Interviewer: A loop aspartate, ringed by binder side chains, stands out at this site on a DUF2513 domain-containing protein. The target sequence is: MKRDWELIRKIMLAIEASPCDMQVSSFSIKDYDPEIVGYHIKLLSDALLVEAINSSSDETMYEYYAQDLTLAGHEFLDNIRSDTNWNKIKTLIKSKGGELTFETIKAAASYMIVKLFS

The starting binder is a nanobody: EVQLVESGGGVVQPGGSLRLSCAASGFTFSSAYLYWYRQAAGIERELIASISISGSTRYVDSVKGRFTISRDNSENTMYLQMNSLRAEDTGLYYCAAYEWDDDRGSYDSYWGQGTLVTVSS

Predicted complex (target, then binder):
């Protein structure tokens, strides 16, 4: 399964919007397959952007509960929150022949900030 | 233009069977993940079955053993065989497809308009 960056944005925004005593689960994103959502919560946790609990079993692969964004998670979301900035980031990376990754997105966002102030 | 068109819905008695079809066009069917959702009155629609690009299937517990999802990539058509139908299976049945979009870095979702299944005694 490919990393769905629009789903990553949706998950991170949902975590940010949640009250501090509520969790975003594999079932929290309307009209998405819970297994796909859970996989992306796992990816965010592996990248240290989200704190999550793994509740997966033999019967329910990728059942995850996201608790909070980390500091790095908040900073990453700030780079991709705006549709305008997000589209520019994607275009810049693709124009260089690159792939969308956590690192290339962060690098592209940093470049755009420098260009804005130069 | 992307189209997903469901057919095969109707009125059936409890314990009966129906076969739903979802005819697809306008995208690369063989490289899409495919889904059946259903929506009962007053409830958000729910995922009930999925079939991957490799043909792996998953079902929610409420339909497992009674419903079978399948795909025919040569006919660009997905099916849902529904057996042992119950009153709680009444609802609007939608097909959906997820196709990868390189330009957006995401899956595009496509939805049919639904076909009505009524299970009544």

How do they meet?

Designer: That aspartate is the target's Asp31, met by the binder's framework residues Tyr37, Arg45 and Trp111, while the CDR3 loop lies along the target's N-terminus. Numbering is sequential along each chain, not by an antibody scheme. All structures and outcomes here come from computation, not measurement. Each step alters the template, meaning the best design so far.

Interviewer: What does Arg58Asn do?

Designer: The binder's Arg58, in CDR2, forms a salt bridge with target Glu35. The change is expected to reduce affinity sharply. No reliable binding pose emerges, probably because short, neutral asparagine cannot replace that charge pair.

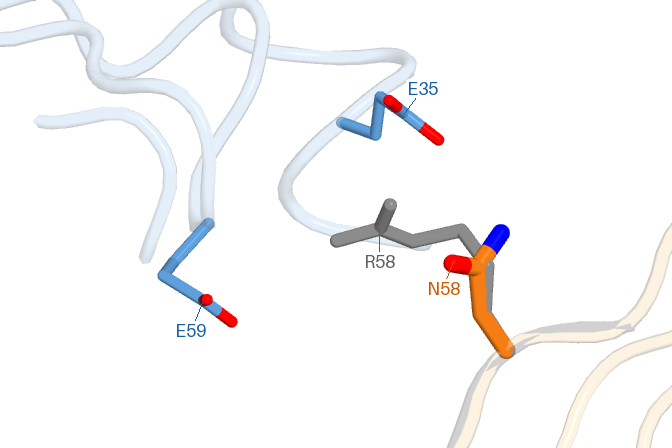
Arg58Asn is overlaid on the template's pose near target Glu35 and Glu59, with the old side chain gray, the new one orange and target residues blue. Throughout, dashed lines are the polar contacts of just the one model drawn; the text follows the consensus of the predictions, so the two can differ.

Interviewer: And Tyr33Asn + Ser50Thr + Tyr107Phe?

Designer: Tyr33 in CDR1 grazes target Met1, and Ser50 in CDR2 grazes target Asp33. Tyr107 in CDR3 rests against target Lys2 and Asp4, hydrogen bonding to the Lys2 backbone. The predicted effect is strongly negative, with no dependable pose. Phenylalanine lacks the hydroxyl for that bond, though any of the changes could be responsible.

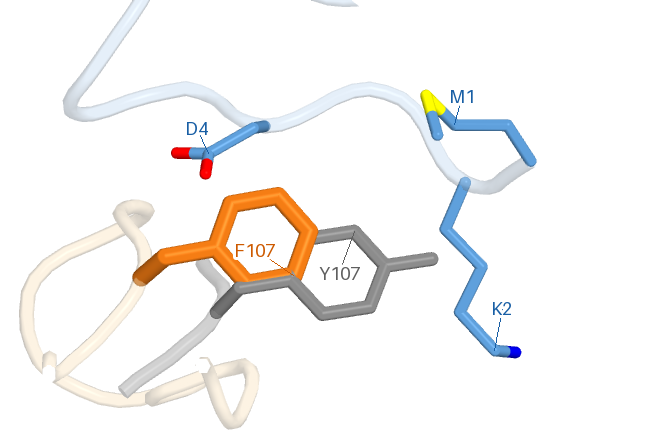
Tyr107Phe is overlaid on the template's pose beside target Met1, Lys2 and Asp4.

Interviewer: What about Ser106His?

Designer: Ser106, in CDR3, sits against target Glu6. Histidine is expected to hurt badly. The binder cannot be placed with confidence, so contacts offer no explanation.

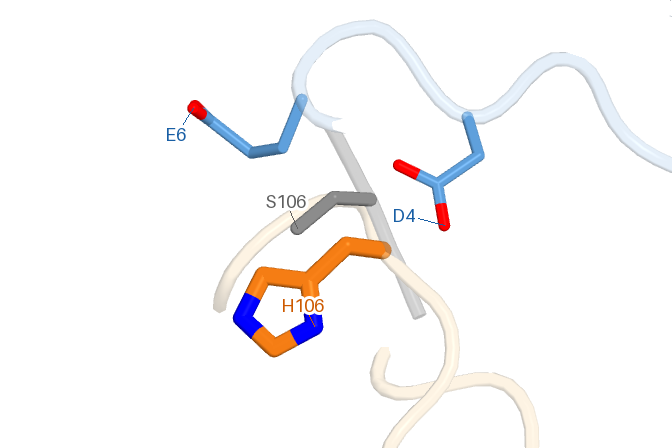
Ser106His is shown with target Asp4 and Glu6.

Interviewer: How does Tyr98Met fare?

Designer: Tyr98, in CDR3, hydrogen bonds to the backbone of target Asp31 and leans on Tyr32 and Ile36 nearby. The change is expected to enhance affinity and enters the template. Methionine gives up the bond but keeps the packing. Binder Tyr35 gains a hydrogen bond to target Asp33, and binder Trp100 reaches target Asp4. A flexible, nonpolar side chain may let its neighbors settle better.

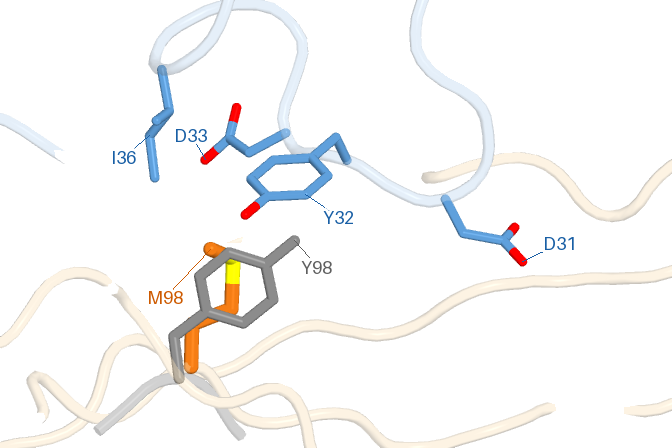
Tyr98Met is shown among target Asp31, Tyr32, Asp33 and Ile36.

Interviewer: What happens with Ser106Tyr?

Designer: Ser106 now hydrogen bonds to target Asp4 besides touching Glu6. The predicted effect is negative. Tyrosine keeps the Glu6 contact and binder Tyr107 reaches target Ile36, but packing is lost around target Asp31 and Glu35. Accommodating the ring here may loosen the interface elsewhere.

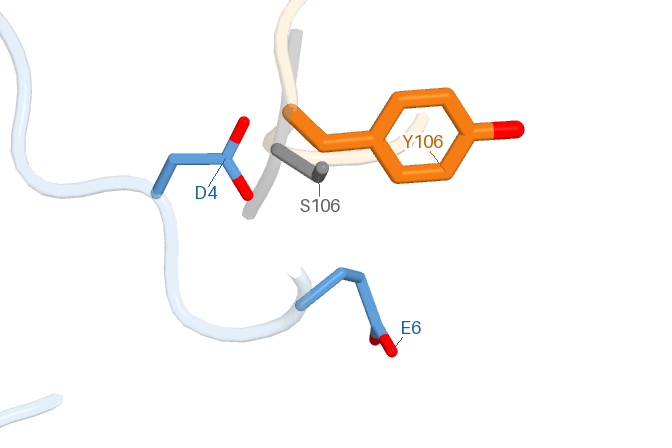
Ser106Tyr is shown beside target Asp4 and Glu6.

Interviewer: And Tyr33Leu + Arg58Asn + Tyr107Arg?

Designer: Tyr33 skims target Met1, and Tyr107 holds target Lys2 and Asp4. Arg58 pairs with target Glu35 and also reaches Met61 and the Glu59 backbone. This step is expected to reduce affinity greatly, and it yields no trustworthy pose. Arg58Asn is damaging alone in the starting design, so it may suffice here.

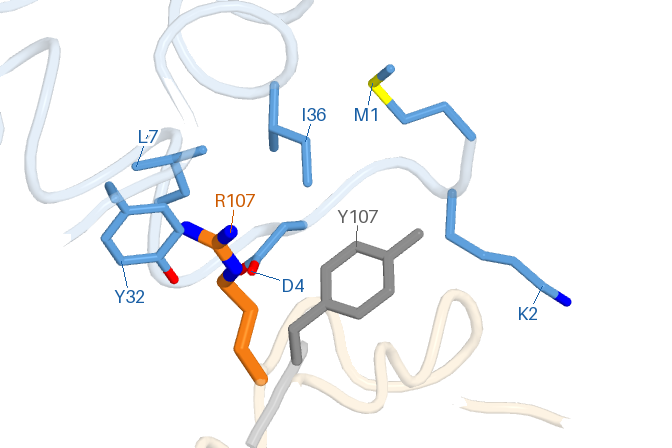
Tyr107Arg is overlaid on the template's pose near target residues including Lys2, Asp4 and Ile36.

Interviewer: What does Ser106Arg do?

Designer: It replaces the same serine, next to target Asp4 and Glu6. Predicted affinity is essentially unchanged, so the template stays. Arginine lies against Glu6 without a salt bridge, and binder Tyr107 reaches target Ile36. That packing may offset the lost hydrogen bond.

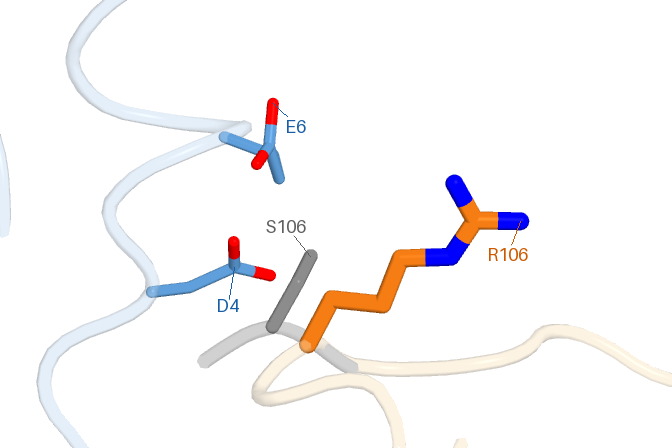
Ser106Arg is shown with target Asp4 and Glu6.

Interviewer: How about Tyr33Phe + Asp102Ser + Arg104Ser?

Designer: Tyr33 brushes target Met1. In CDR3, the Asp102 backbone hydrogen bonds to target Lys94, while Arg104 only skirts target Glu6, Lys90 and Lys94. The predicted effect is neutral, and nothing is kept. Phe33 grazes target Ile36, Ser104 grazes target Glu6, and Ser102 has no lasting contact. Binder Arg45 also loses its packing against target Asp31. The replaced side chains seem to contribute little in this pose.

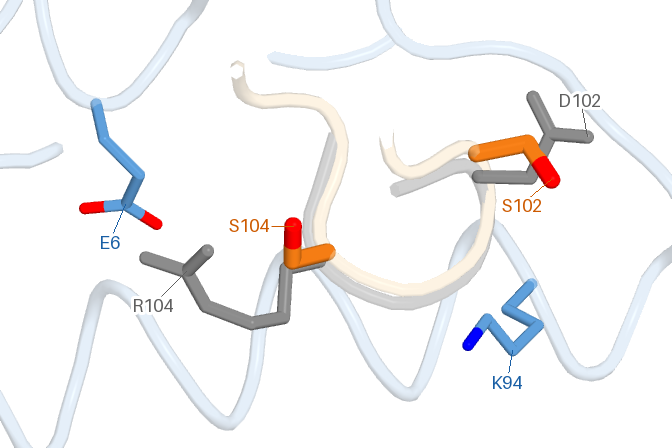
Arg104Ser and Asp102Ser are shown with target Glu6 and Lys94.

Interviewer: And Trp100Pro + Arg104Tyr?

Designer: Trp100, in CDR3, covers target Lys2, Arg3 and Asp4, whereas Arg104 is peripheral. The pair is expected to hurt severely, leaving no convincing pose. Proline removes the aromatic surface and constrains the backbone, making it the likelier cause, though it is not tested alone.

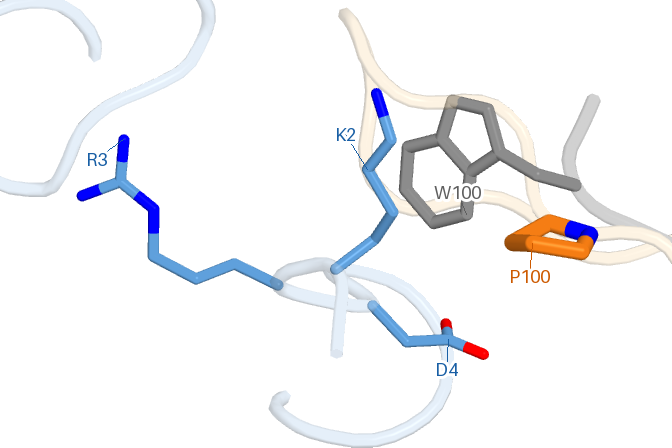
Trp100Pro is overlaid on the template's pose beside target Lys2, Arg3 and Asp4.

Interviewer: What about Tyr35His + Trp100Tyr?

Designer: Tyr35, in CDR1, hydrogen bonds to target Asp33, and Trp100 spans target Lys2 to Asp4. Together the changes are expected to help, and both join the template. His35 keeps the Asp33 bond, while Tyr100 rests on Lys2 and hydrogen bonds to the target's Arg3 backbone. The binder repositions, bringing its Tyr33 onto target Asp33 and Ile36 and its Leu47 onto target Phe27. Its Arg58 loses the salt bridge to target Glu35, and its Ser106 leaves target Glu6. Smaller rings may permit a better overall fit, but neither change can take the credit alone.

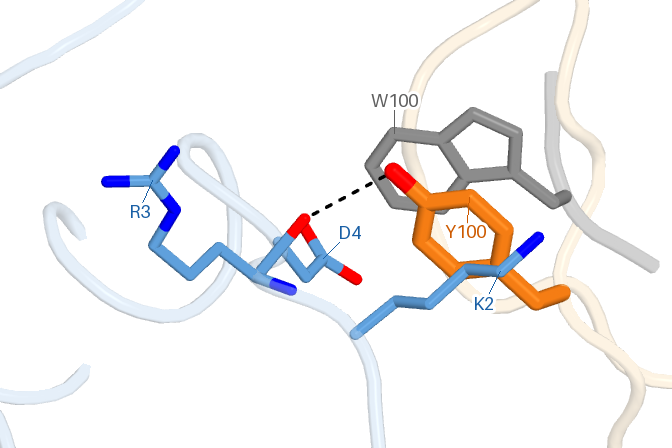
Trp100Tyr is shown with target Lys2, Arg3 and Asp4.

Interviewer: What does Ser106Tyr do on this template?

Designer: Ser106 now has only a faint contact with target Asp4. The predicted effect is strongly negative. Tyrosine meets target Glu6 and the binder moves, suggesting that the ring disturbs this arrangement.

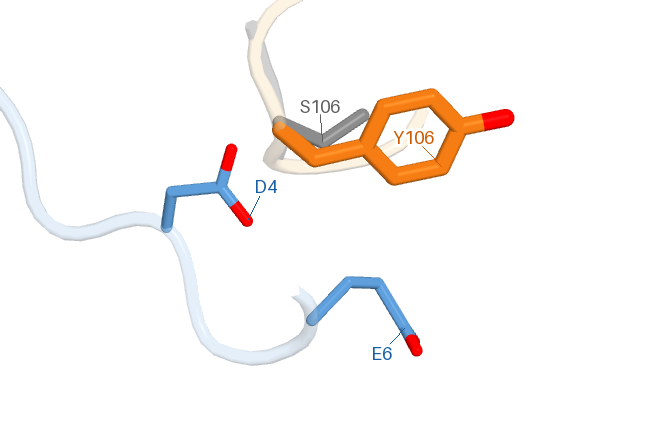
Ser106Tyr is shown near target Asp4 and Glu6.

Interviewer: And Ser52Lys + Met98His + Gly105Tyr?

Designer: Ser52, in CDR2, grazes target Glu35. Met98 nestles against target Tyr32, Asp33 and Ile36, and Gly105, in CDR3, skims target Arg3 to Trp5. The step is expected to reduce affinity greatly. New contacts do form: Lys52 pairs with Glu35, Tyr105 meets target Trp5, Lys90 and Leu100, and binder Asp103 pairs with target Lys94. But His98 retains only Ile36, and the binder shifts, losing the packing its Tyr33 and Leu47 had gained. That central packing plausibly matters more than the added salt bridges.

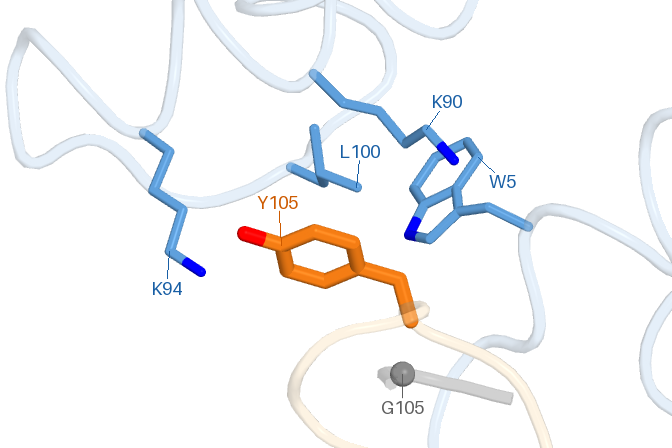
Gly105Tyr is shown with target Trp5, Lys90, Lys94 and Leu100.

Interviewer: How does Tyr100Lys + Ser106Lys + Tyr107Phe fare?

Designer: Tyr100 and Tyr107 hydrogen bond to the target backbone at Arg3 and Lys2 respectively, while Ser106 brushes target Asp4. This is expected to hurt badly, and no credible pose remains. Losing both hydroxyls may release the target's N-terminus, whose positive residues could also repel the lysines.

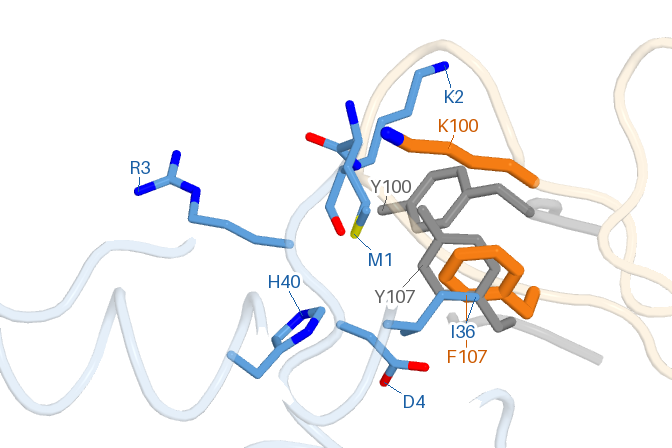
Tyr107Phe and Tyr100Lys are overlaid on the template's pose near target residues including Lys2, Arg3, Asp4 and Ile36.

Interviewer: What about Arg104Glu + Ser106Tyr?

Designer: Arg104 has no persistent partner, and Ser106 just reaches target Asp4. The predicted effect is negative. Glu104 stays unengaged, while Tyr106 lies against target Asp4 and Glu6. These contacts do not explain the decline.

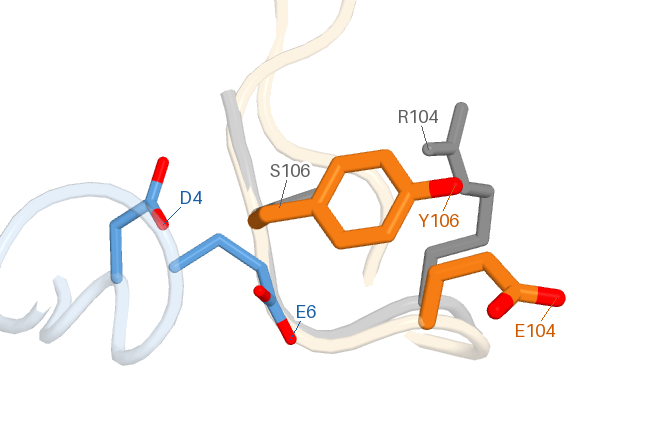
Ser106Tyr and Arg104Glu are shown with target Asp4 and Glu6.

Interviewer: And Tyr59Leu + Tyr107Phe + Ser109Phe?

Designer: Tyr59 in CDR2 lightly touches target Phe27, as Ser109 in CDR3 does target Asp31. Tyr107 bonds to target Lys2 and Asp4 and leans on Ile36. The combination is expected to reduce affinity steeply, with no reliable pose. Every variant carrying Tyr107Phe fares this way, which implicates the hydroxyl without isolating it.

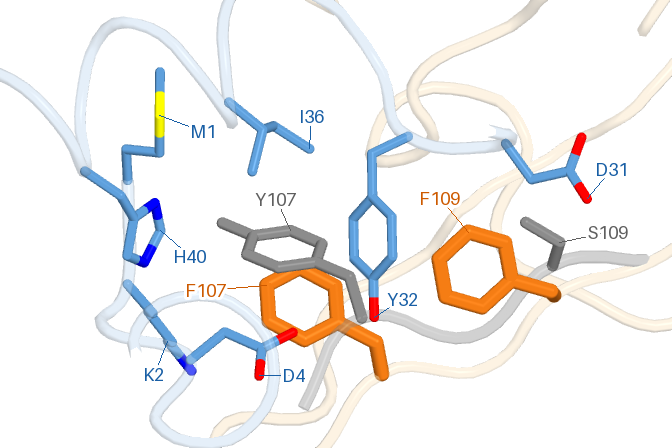
Tyr107Phe and Ser109Phe are overlaid on the template's pose near target residues including Lys2, Asp4, Asp31 and Ile36.

Interviewer: What does Gly105Leu do?

Designer: Gly105 lies loosely along target Arg3, Asp4 and Trp5. Leucine is expected to hurt. It reaches target Leu100, but that contact may not repay the loss of glycine's backbone freedom.

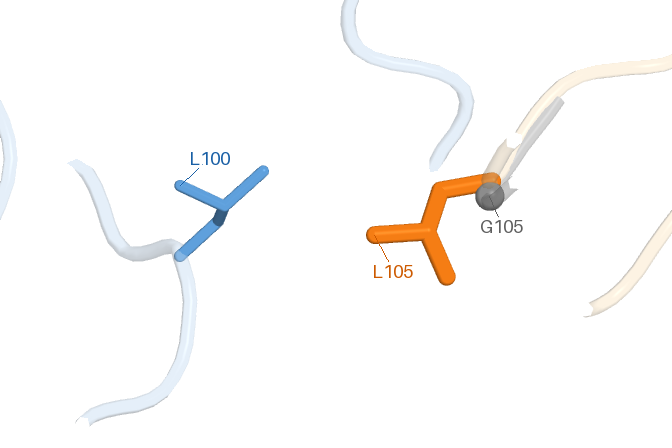
Gly105Leu is shown beside target Leu100.

Interviewer: How about Glu99Arg + Asp102Glu + Ser106Tyr?

Designer: Glu99, in CDR3, has no stable target contact, Asp102 now forms a salt bridge with target Lys2, and Ser106 grazes target Asp4. The predicted effect is positive, and this becomes the template. Arg99 remains unengaged, Glu102 keeps the bridge, and Tyr106 rests on target Glu6. Binder Tyr107 regains packing against Lys2, while binder Tyr100 loses its bond to target Arg3. Since Ser106Tyr alone is unfavorable, its companions may adjust the loop to accept the ring, although the contacts do not show how.

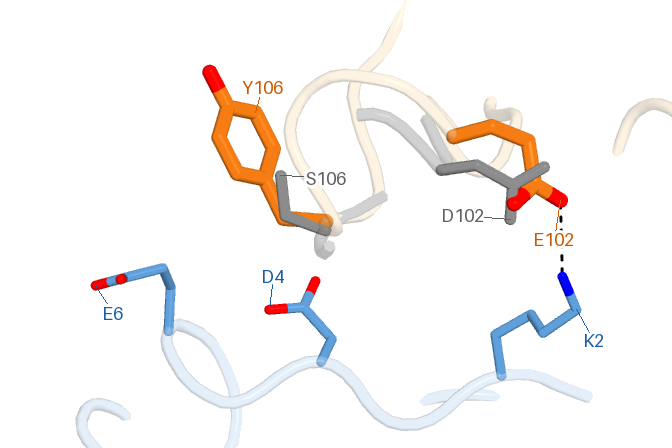
Ser106Tyr and Asp102Glu are shown with target Lys2, Asp4 and Glu6.

Interviewer: Which design comes out best overall?

Designer: The one carrying Tyr35His + Tyr98Met + Glu99Arg + Trp100Tyr + Asp102Glu + Ser106Tyr. Together these changes are expected to enhance affinity greatly over the start, and the interface is modelled with confidence. Its sequence is: EVQLVESGGGVVQPGGSLRLSCAASGFTFSSAYLHWYRQAAGIERELIASISISGSTRYVDSVKGRFTISRDNSENTMYLQMNSLRAEDTGLYYCAAMRYDEDRGYYDSYWGQGTLVTVSS

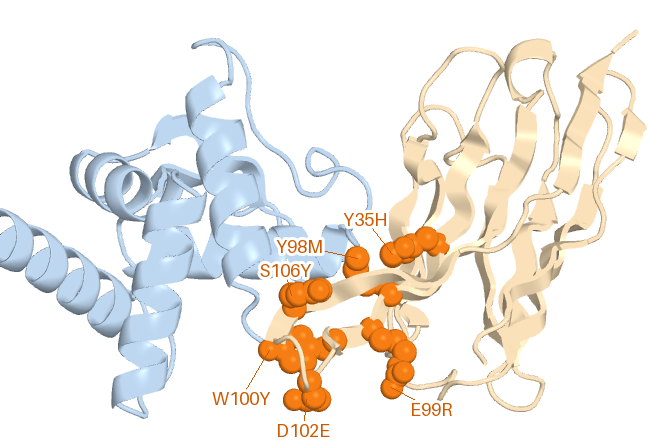
The whole complex is shown with the target pale blue, the binder pale orange and side chains that differ from the start as orange spheres.

Interviewer: So what does this target want from a binder?

Designer: The predictions favor enclosing target Asp31 with the binder's Tyr37, Arg45 and Trp111, though no step varies them. Beside these, they favor flexible, nonpolar Met98 against target Tyr32 and Ile36, a hydrogen bond from His35 to target Asp33, and packing from the binder's Tyr33 and Leu47. Binder position 58 suits a long arginine, which reaches the target backbone at Pro34 and Met61 even without its salt bridge.

Along the target's N-terminus, they favor a binder with Tyr107 and its hydroxyl, an aromatic ring at 100, and an acid at 102 facing target Lys2. Binder position 106 depends on context, with tyrosine favored only alongside Arg99 and Glu102. They disfavor asparagine at 58, replacing Tyr107, adding bulk at Gly105, and trading central packing for extra contacts at the rim.